Designing a nanobody against a Streptomyces phosphopantetheine-binding protein

The nanobody covered a surface of short helices and loops, with exposed aromatic rings set among polar side chains. Its target was a phosphopantetheine-binding protein from an unclassified Streptomyces, possibly just one domain of it. Every structure and binding outcome here was computed rather than measured.

Target sequence: MVSSGNTVGGPTTEEMLRIIWQDVLEVPRVEYSDNFFDLGGHSVLLHTVREEMRTRMGADVPLTDLFTYPTIDAVAAHLRDQRGVSDGPVR

Starting nanobody: QVQLQESGGGLVEAGGSLRLSCLGSGLTSSLYLVGWFRQAPGKEREFVASIDLSDGSTNYADSVKGRFTISRDNAKNTVYLQMSSLKPEDTAVYYCAGTSRRKPAVWGQGTQVTVSS

Predicted complex (target, then binder):
């Protein structure tokens, strides 16, 4: 098993996204820089990805964000920014 | 610095047709996928159709298959959504979006389509 920074506790955001993408795309391995649409994904499958993220990660993102950010790295970075912005003061 | 602008929306009777346009400006050569989405009042924005600008392949939501056609005119930097056999449930604001391999997608501001019964 390759460590991604934490060796105790649950998987990282990127690891969870990889599991979800591998399940949804039905491919054996997804790299964090792979583009969802290059791997055989299409916009209809993003509905399934969104539901899996909600169910398995507790992440509530609009479908449009998943279209906007097509790599695991980009989604993970967006989730970190979005949670900060979503939880910050209303301005 | 890609910008997208939708046009072609309006009021149309059920059974009618409209063609929406998504005009690109700026560094549009960086886009490889363009999609149309729509948002009805009180609903989340949903996928309608997409076109891959490299090979021309298309995808459609089930609710529009056989009625809508996405196409492109590279010389005009424009992607079209031809909507036919329109129904009142197609009433929505329609948005186009373009994505590149290296940058977040760009969204237009939307064009209203209203289908009267």
């Amino acid at each position: 098993m390759v460590s991604s920074g934490n060796t105790v506790g649950g998987p990282t955001t990127e690891e969870m996204l990889r599991i979800i993408w591998q399940d949804v795309l039905e491919v054996p391995r997804v790299e964090y820089s792979d583009n969802f649409f290059d791997l055989g994904g299409h916009s209809v499958l993003l509905h399934t990805v969104r539901e899996e993220m909600r169910t398995r990660m507790g992440a509530d993102v609009p479908l449009t964000d998943l279209f906007t950010y097509p790599t695991i790295d980009a989604v993970a970075a967006h989730l970190r920014d979005q949670r900060g912005v979503s939880d910050g003061p209303v301005r | 610095q890609v910008q997208l602008q939708e046009s072609g929306g309006g009021l149309v009777e059920a059974g009618g047709s409209l063609r929406l346009s998504c005009l690109g400006s700026g560094l549009t050569s960086s886009l490889y996928l363009v999609g149309w989405f729509r948002q009805a009042p009180g609903k989340e924005r949903e996928f309608v159709a997409s076109i891959d600008l490299s090979d021309g392949s298309t995808n459609y939501a089930d609710s529009v298959k056989g009625r809508f056609t996405i196409s492109r005119d590279n010389a005009k930097n424009t992607v079209y959504l031809q909507m036919s056999s329109l129904k009142p449930e197609d009433t929505a604001v329609y948005y186009c979006a373009g994505t590149s391999r290296r940058k977040p997608a760009v969204w237009g501001q939307g064009t209203q389509v209203t289908v009267s019964s």

Numbering runs sequentially along each chain and follows no antibody scheme. At the outset, the binder's L33, F37, A97 and A105 gathered around target F67, while its framework residues F47, R45 and W107 rested against the helices carrying target S43 and T64. All mutations were in the binder, and each variant was compared with the template, the best design up to that point.

The first variant, G35R, replaced a CDR1 glycine that grazed target F67. Against the starting template, predicted binding was weaker. No reliable pose emerged, and a long, charged side chain probably had no room beside that ring.

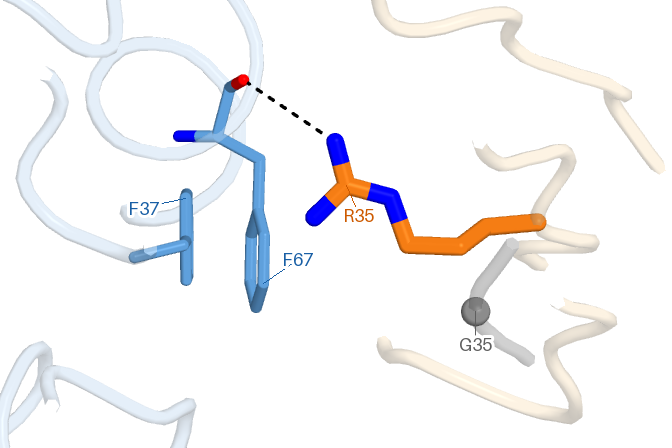
G35R near target F37 and F67, with the old residue gray, the new side chain orange and the target's residues blue. Here and below, any dashes link polar atoms that lie close in one sampled model; the text goes by what most predictions agree on, which may be fewer bonds.

Next came L33I, A97F and R101K. In CDR1, L33 had packed on target F37 and F67; in CDR3, A97 had packed on target F67 and R101 had formed a salt bridge with target D38. Per the model, the trio probably impaired recognition. The complex was too uncertain to interpret, although crowding by the new phenylalanine was one possibility.

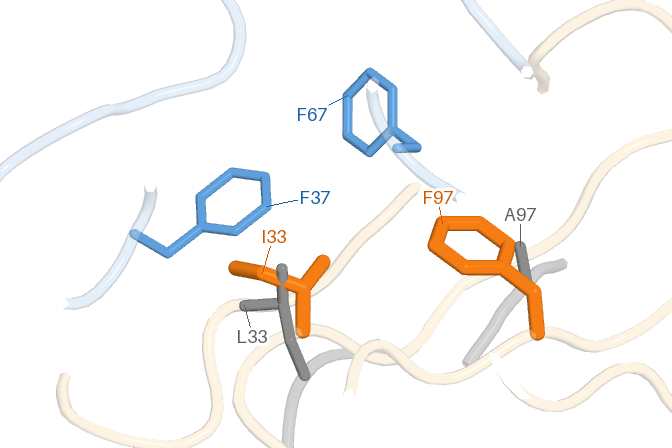
L33I and A97F with target F37 and F67.

A97V, T99M and A105Y enlarged three CDR3 residues around target F67. T99 had only brushed that ring and target P70, whereas A105 had packed on target F67 and T68 and made a backbone hydrogen bond with the latter. This variant was expected to bind more weakly than the template. It had no convincing pose, perhaps because the combined bulk held the loop off the surface.

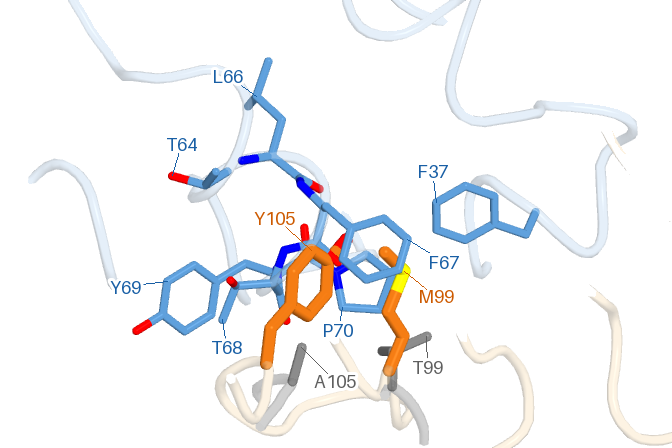
A105Y and T99M laid onto the earlier design's pose, near target F67, T68, Y69 and P70.

A97V was then paired with Y32L, which removed a CDR1 tyrosine in glancing contact with target N35 and F37. Computed binding was about equivalent, and the template was kept. V97 still packed on target F67, and L32 skimmed target N35 and D38. Binder S100 and R101 gained backbone hydrogen bonds to target N35 and binder F37 reached target L63, but A105 lost touch with target F67. These shifts may have cancelled out.

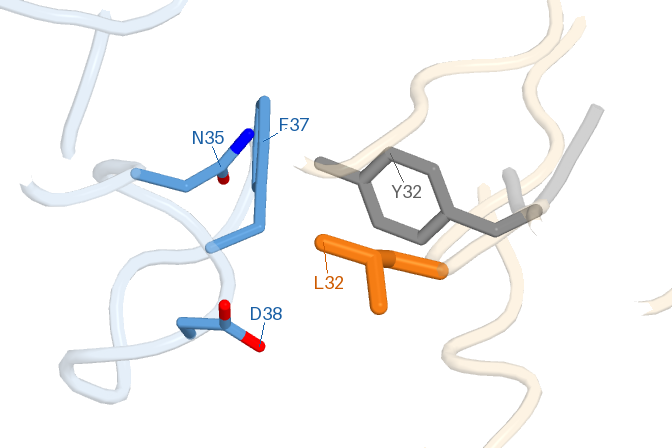
Y32L with target N35, F37 and D38.

A97I and P104E replaced the alanine on target F67 and a CDR3 proline lying against target Y69. The model suggested that recognition was left roughly intact, and the template stayed. With no dependable pose, however, this was thin evidence that either position tolerated the change.

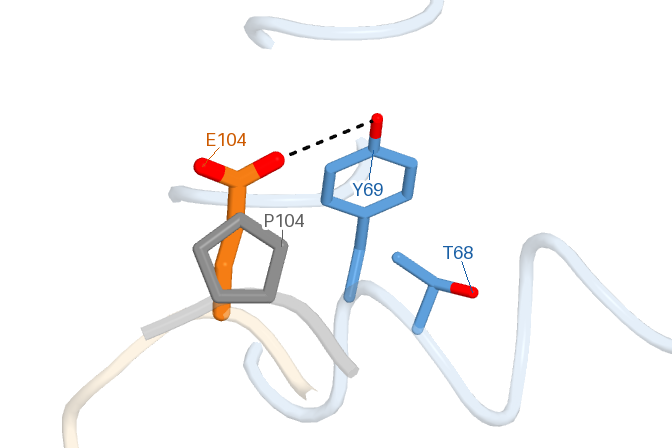
P104E with target T68 and Y69.

L33V, P104Q and A105L shortened the leucine on target F37 and F67 and altered the CDR3 pair lying along target F67, T68 and Y69. The predicted result was weaker binding than the template's. The nanobody could not be placed with confidence, and no single mutation could be blamed.

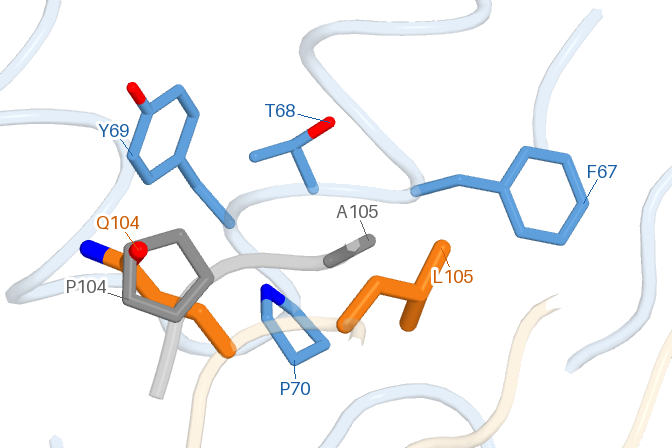
A105L and P104Q with target F67, T68, Y69 and P70.

A105D changed only the alanine that sat against target F67 and T68. Relative to the template, modelled binding was weaker. There was no trustworthy pose, but a carboxylate would be costly to bury there. The earlier variants with tyrosine or leucine here also fit the idea of a snug site suited to a methyl group.

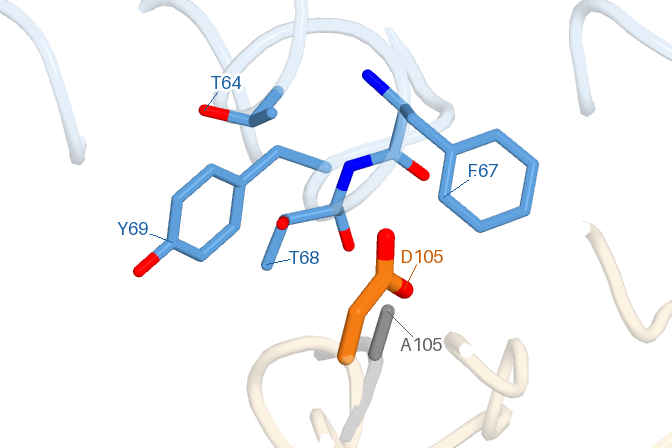
A105D laid onto the earlier design's pose, near target T64, F67, T68 and Y69.

Y32F removed the hydroxyl from the ring near target N35 and F37, and S50R lengthened a CDR2 serine that just reached target S43. According to the model, the pair probably hurt recognition. The pose was unresolved, though fitting in arginine seemed a bigger demand than losing a hydroxyl.

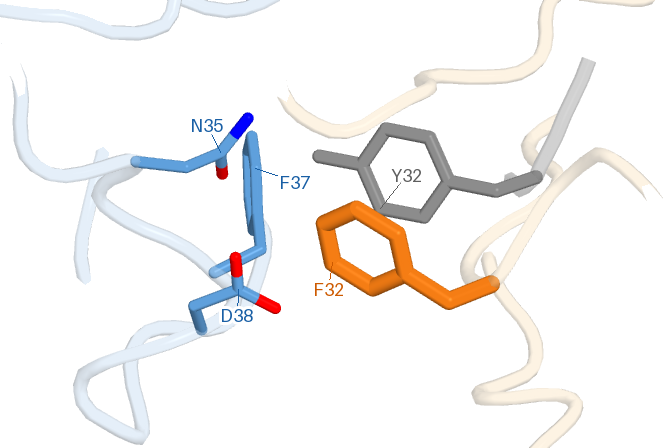
Y32F with target N35, F37 and D38.

Y32L, L33W and A105P changed the tyrosine near target N35, the leucine on target F37 and F67, and the alanine bonded to target T68. This variant was predicted to bind less well than the template, and it gave no credible pose. Tryptophan may have been too large, and proline lacks the backbone NH that the bond to target T68 may have needed.

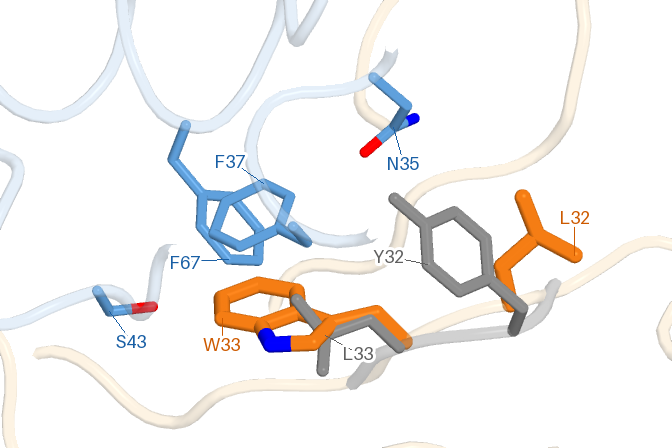
L33W and Y32L laid onto the earlier design's pose, near target N35, F37, S43 and F67.

D52R reversed the charge of a CDR2 aspartate that had no consistent contact with the target. Predicted binding was stronger, and this became the template. R52 hydrogen-bonded to the backbone of target F37 and G41. Arginine has both the reach and the donors to serve exposed carbonyls, and removing a negative charge near target D38 may also have helped.

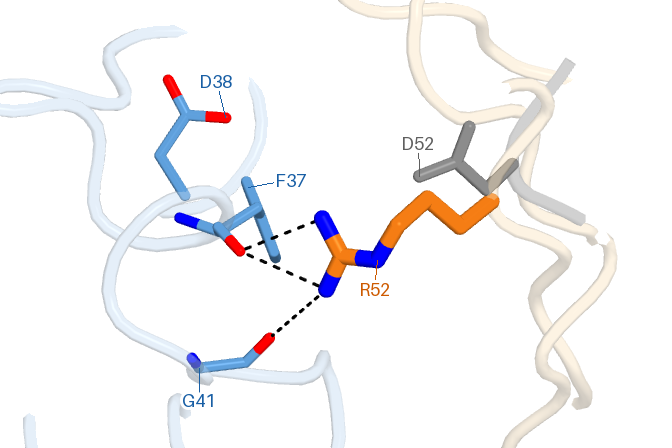
D52R with target F37, D38 and G41.

R52I and R101N then replaced that arginine and the one paired with target D38. Per the model, recognition probably suffered. No clear pose remained. Isoleucine could not have kept the hydrogen bonds to the target backbone, though its effect was not separated from the loss of the salt bridge.

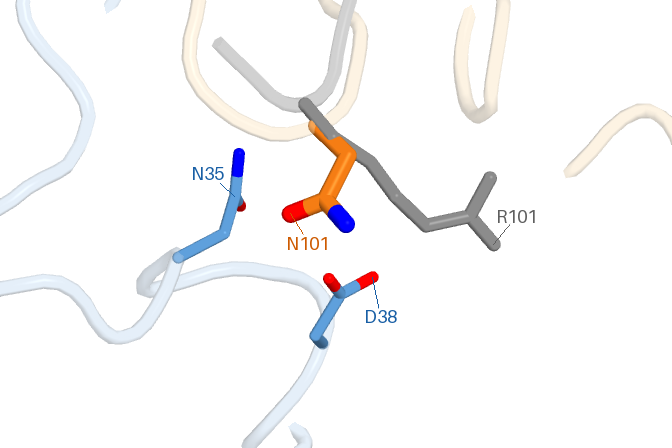
R101N with target N35 and D38.

Y32F, L33Y and N59V came together. In this template, Y32 packed on target F37 and D38 and hydrogen-bonded to the latter, L33 lay on target F37 and F67, and N59 in CDR2 touched target H42 and V44, with a hydrogen bond to the histidine. The variant was expected to bind more strongly, and all three mutations were carried forward. F32 packed on target N35, F37 and D38, and V59 stayed against target H42 and V44. Y33 kept the leucine's partners, reached target H42 and hydrogen-bonded to the backbone of target S43. A ring with a polar tip plausibly suited this mixed pocket, but the credit belonged to the set.

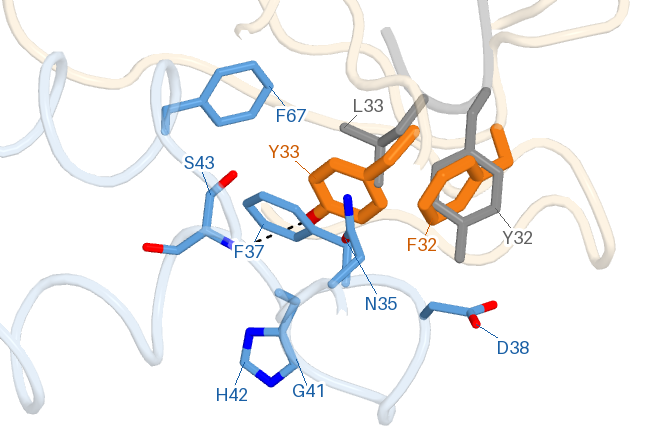
L33Y and Y32F with target N35, F37, D38, H42, S43 and F67.

Y33A removed that ring, while G35F and G98P replaced glycines in CDR1 and CDR3 that lightly touched target F67. Against the template, computed binding was far weaker, with no reliable pose. Lost packing, crowding at position 35 and a stiffened CDR3 could each have contributed.

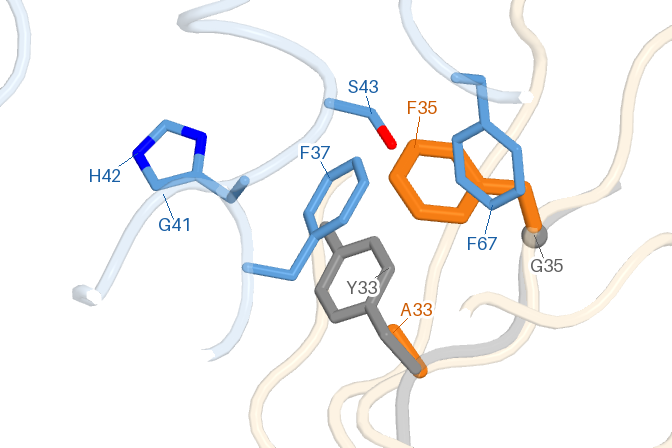
Y33A and G35F laid onto the earlier design's pose, near target F37, H42, S43 and F67.

Y33H put a smaller, more polar ring in place of the tyrosine that spanned target F37, H42, S43 and F67. The model indicated that this probably impaired recognition severely. H33 held on to target F37 alone. Histidine was apparently too short to bridge the pocket, which was direct evidence for the value of tyrosine here.

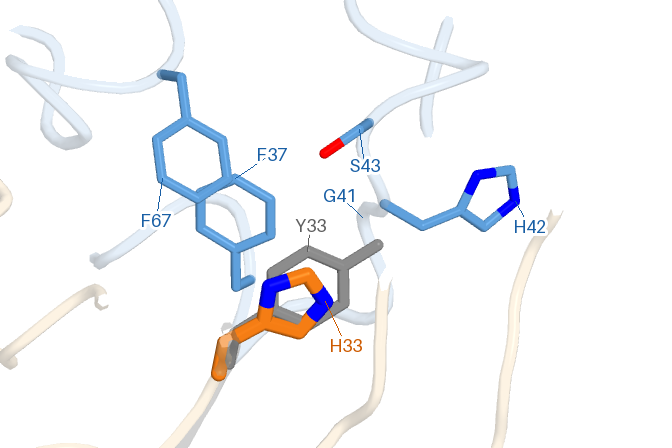
Y33H with target F37, H42, S43 and F67.

S50Y enlarged the serine at the edge of target S43. The variant was predicted to bind far more weakly than the template. Y50 packed on target H42 and S43 and hydrogen-bonded to the backbone of target G41. Binder Y33, however, lost target H42, S43 and F67, gaining a bond to the backbone of target F37, while T99 picked up target F67. The new ring seemed to have pushed Y33 out of its pocket, so the added contacts were a poor trade.

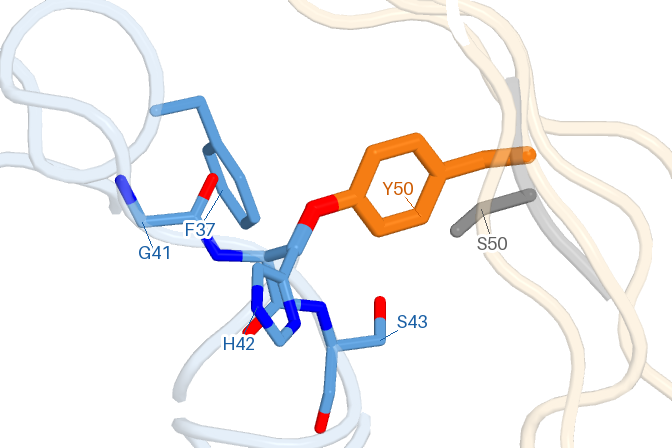
S50Y with target F37, G41, H42 and S43.

T99I changed a CDR3 threonine that by now packed on target F37. Modelled binding was stronger than the template's, and the mutation was kept. I99 packed on target F37, F67 and P70. Isoleucine retains threonine's branched shape but is larger and wholly nonpolar, so it probably filled this hydrophobic patch better.

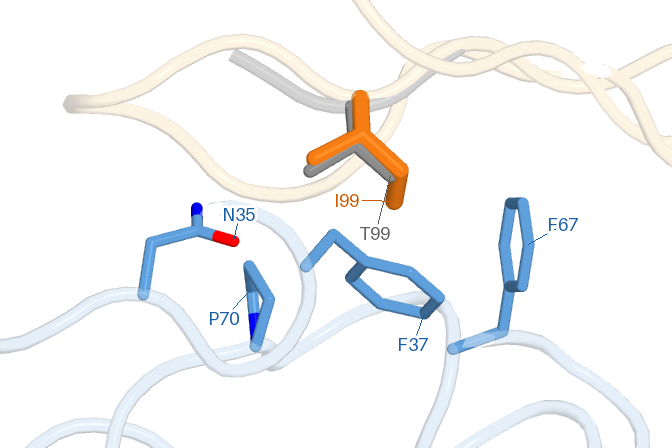
T99I with target F37, F67 and P70.

R101N and K103G replaced the arginine paired with target D38 and a CDR3 lysine with no lasting target contact. Per the model, they probably enhanced recognition, and both entered the template. N101 hydrogen-bonded to target N35 and D38, while G103 grazed target P70. A short amide may have suited this polar edge, or glycine may have eased the loop's turn. Either way, the salt bridge appeared dispensable, which pointed to R52I as the likelier cause of the earlier loss.

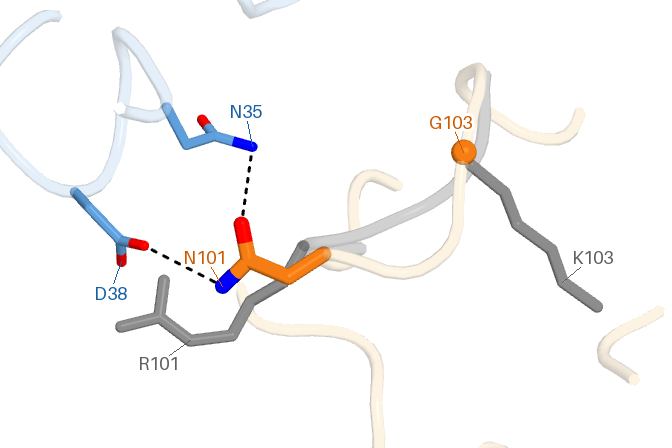
R101N and K103G with target N35 and D38.

Y33L and R52L put leucines in place of the tyrosine, now bonded to both the backbone and side chain of target S43, and the arginine bonded to the backbone of target F37 and G41. This variant was expected to bind far more weakly than the template. It had no convincing pose, presumably because neither leucine could supply those hydrogen bonds.

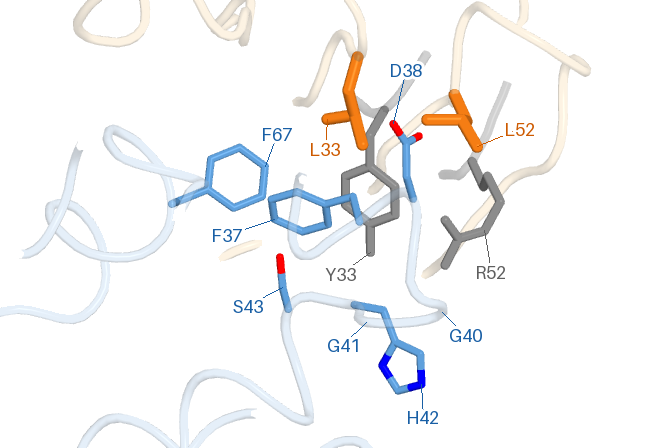
Y33L and R52L with target F37, G41, H42, S43 and F67.

The best design overall carried Y32F, L33Y, D52R, N59V, T99I, R101N and K103G. It was predicted to bind far better than the starting nanobody, and its interface was modelled with confidence.

Final nanobody: QVQLQESGGGLVEAGGSLRLSCLGSGLTSSLFYVGWFRQAPGKEREFVASIRLSDGSTVYADSVKGRFTISRDNAKNTVYLQMSSLKPEDTAVYYCAGISNRGPAVWGQGTQVTVSS

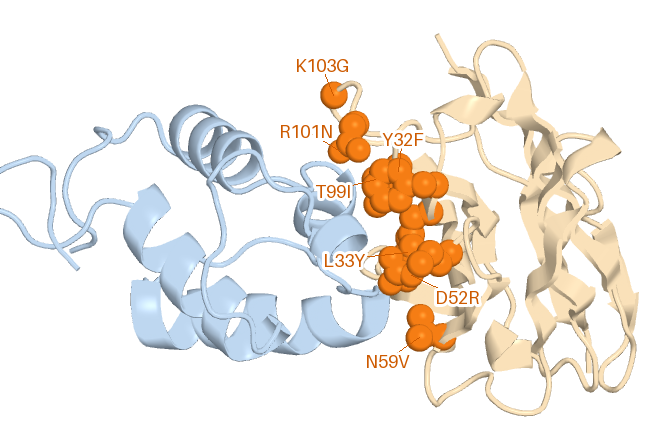
The final complex, with the target pale blue, the binder pale orange and the side chains that differ from the start as orange spheres.

For this target, the predictions favored hydrophobic packing on its F37 and F67, with hydrogen bonds around the rim. On the binder, that meant tyrosine at 33 to span those rings and reach target S43, isoleucine at 99 to cover them and target P70, and arginine at 52 for the target backbone. Phenylalanine at 32, valine at 59, asparagine at 101 and glycine at 103 were favored only as parts of combinations. The framework contacts from binder F37, E44, R45, F47 and W107 persisted but were never tested.

The predictions also favored keeping glycine at 35, serine at 50 and alanine at 105, while position 97 appeared to accept valine. They argued against bulk or charge at 35, 50 and 105, against a shorter side chain at 33 or a nonpolar one at 52, and against any new contact made at the expense of binder Y33.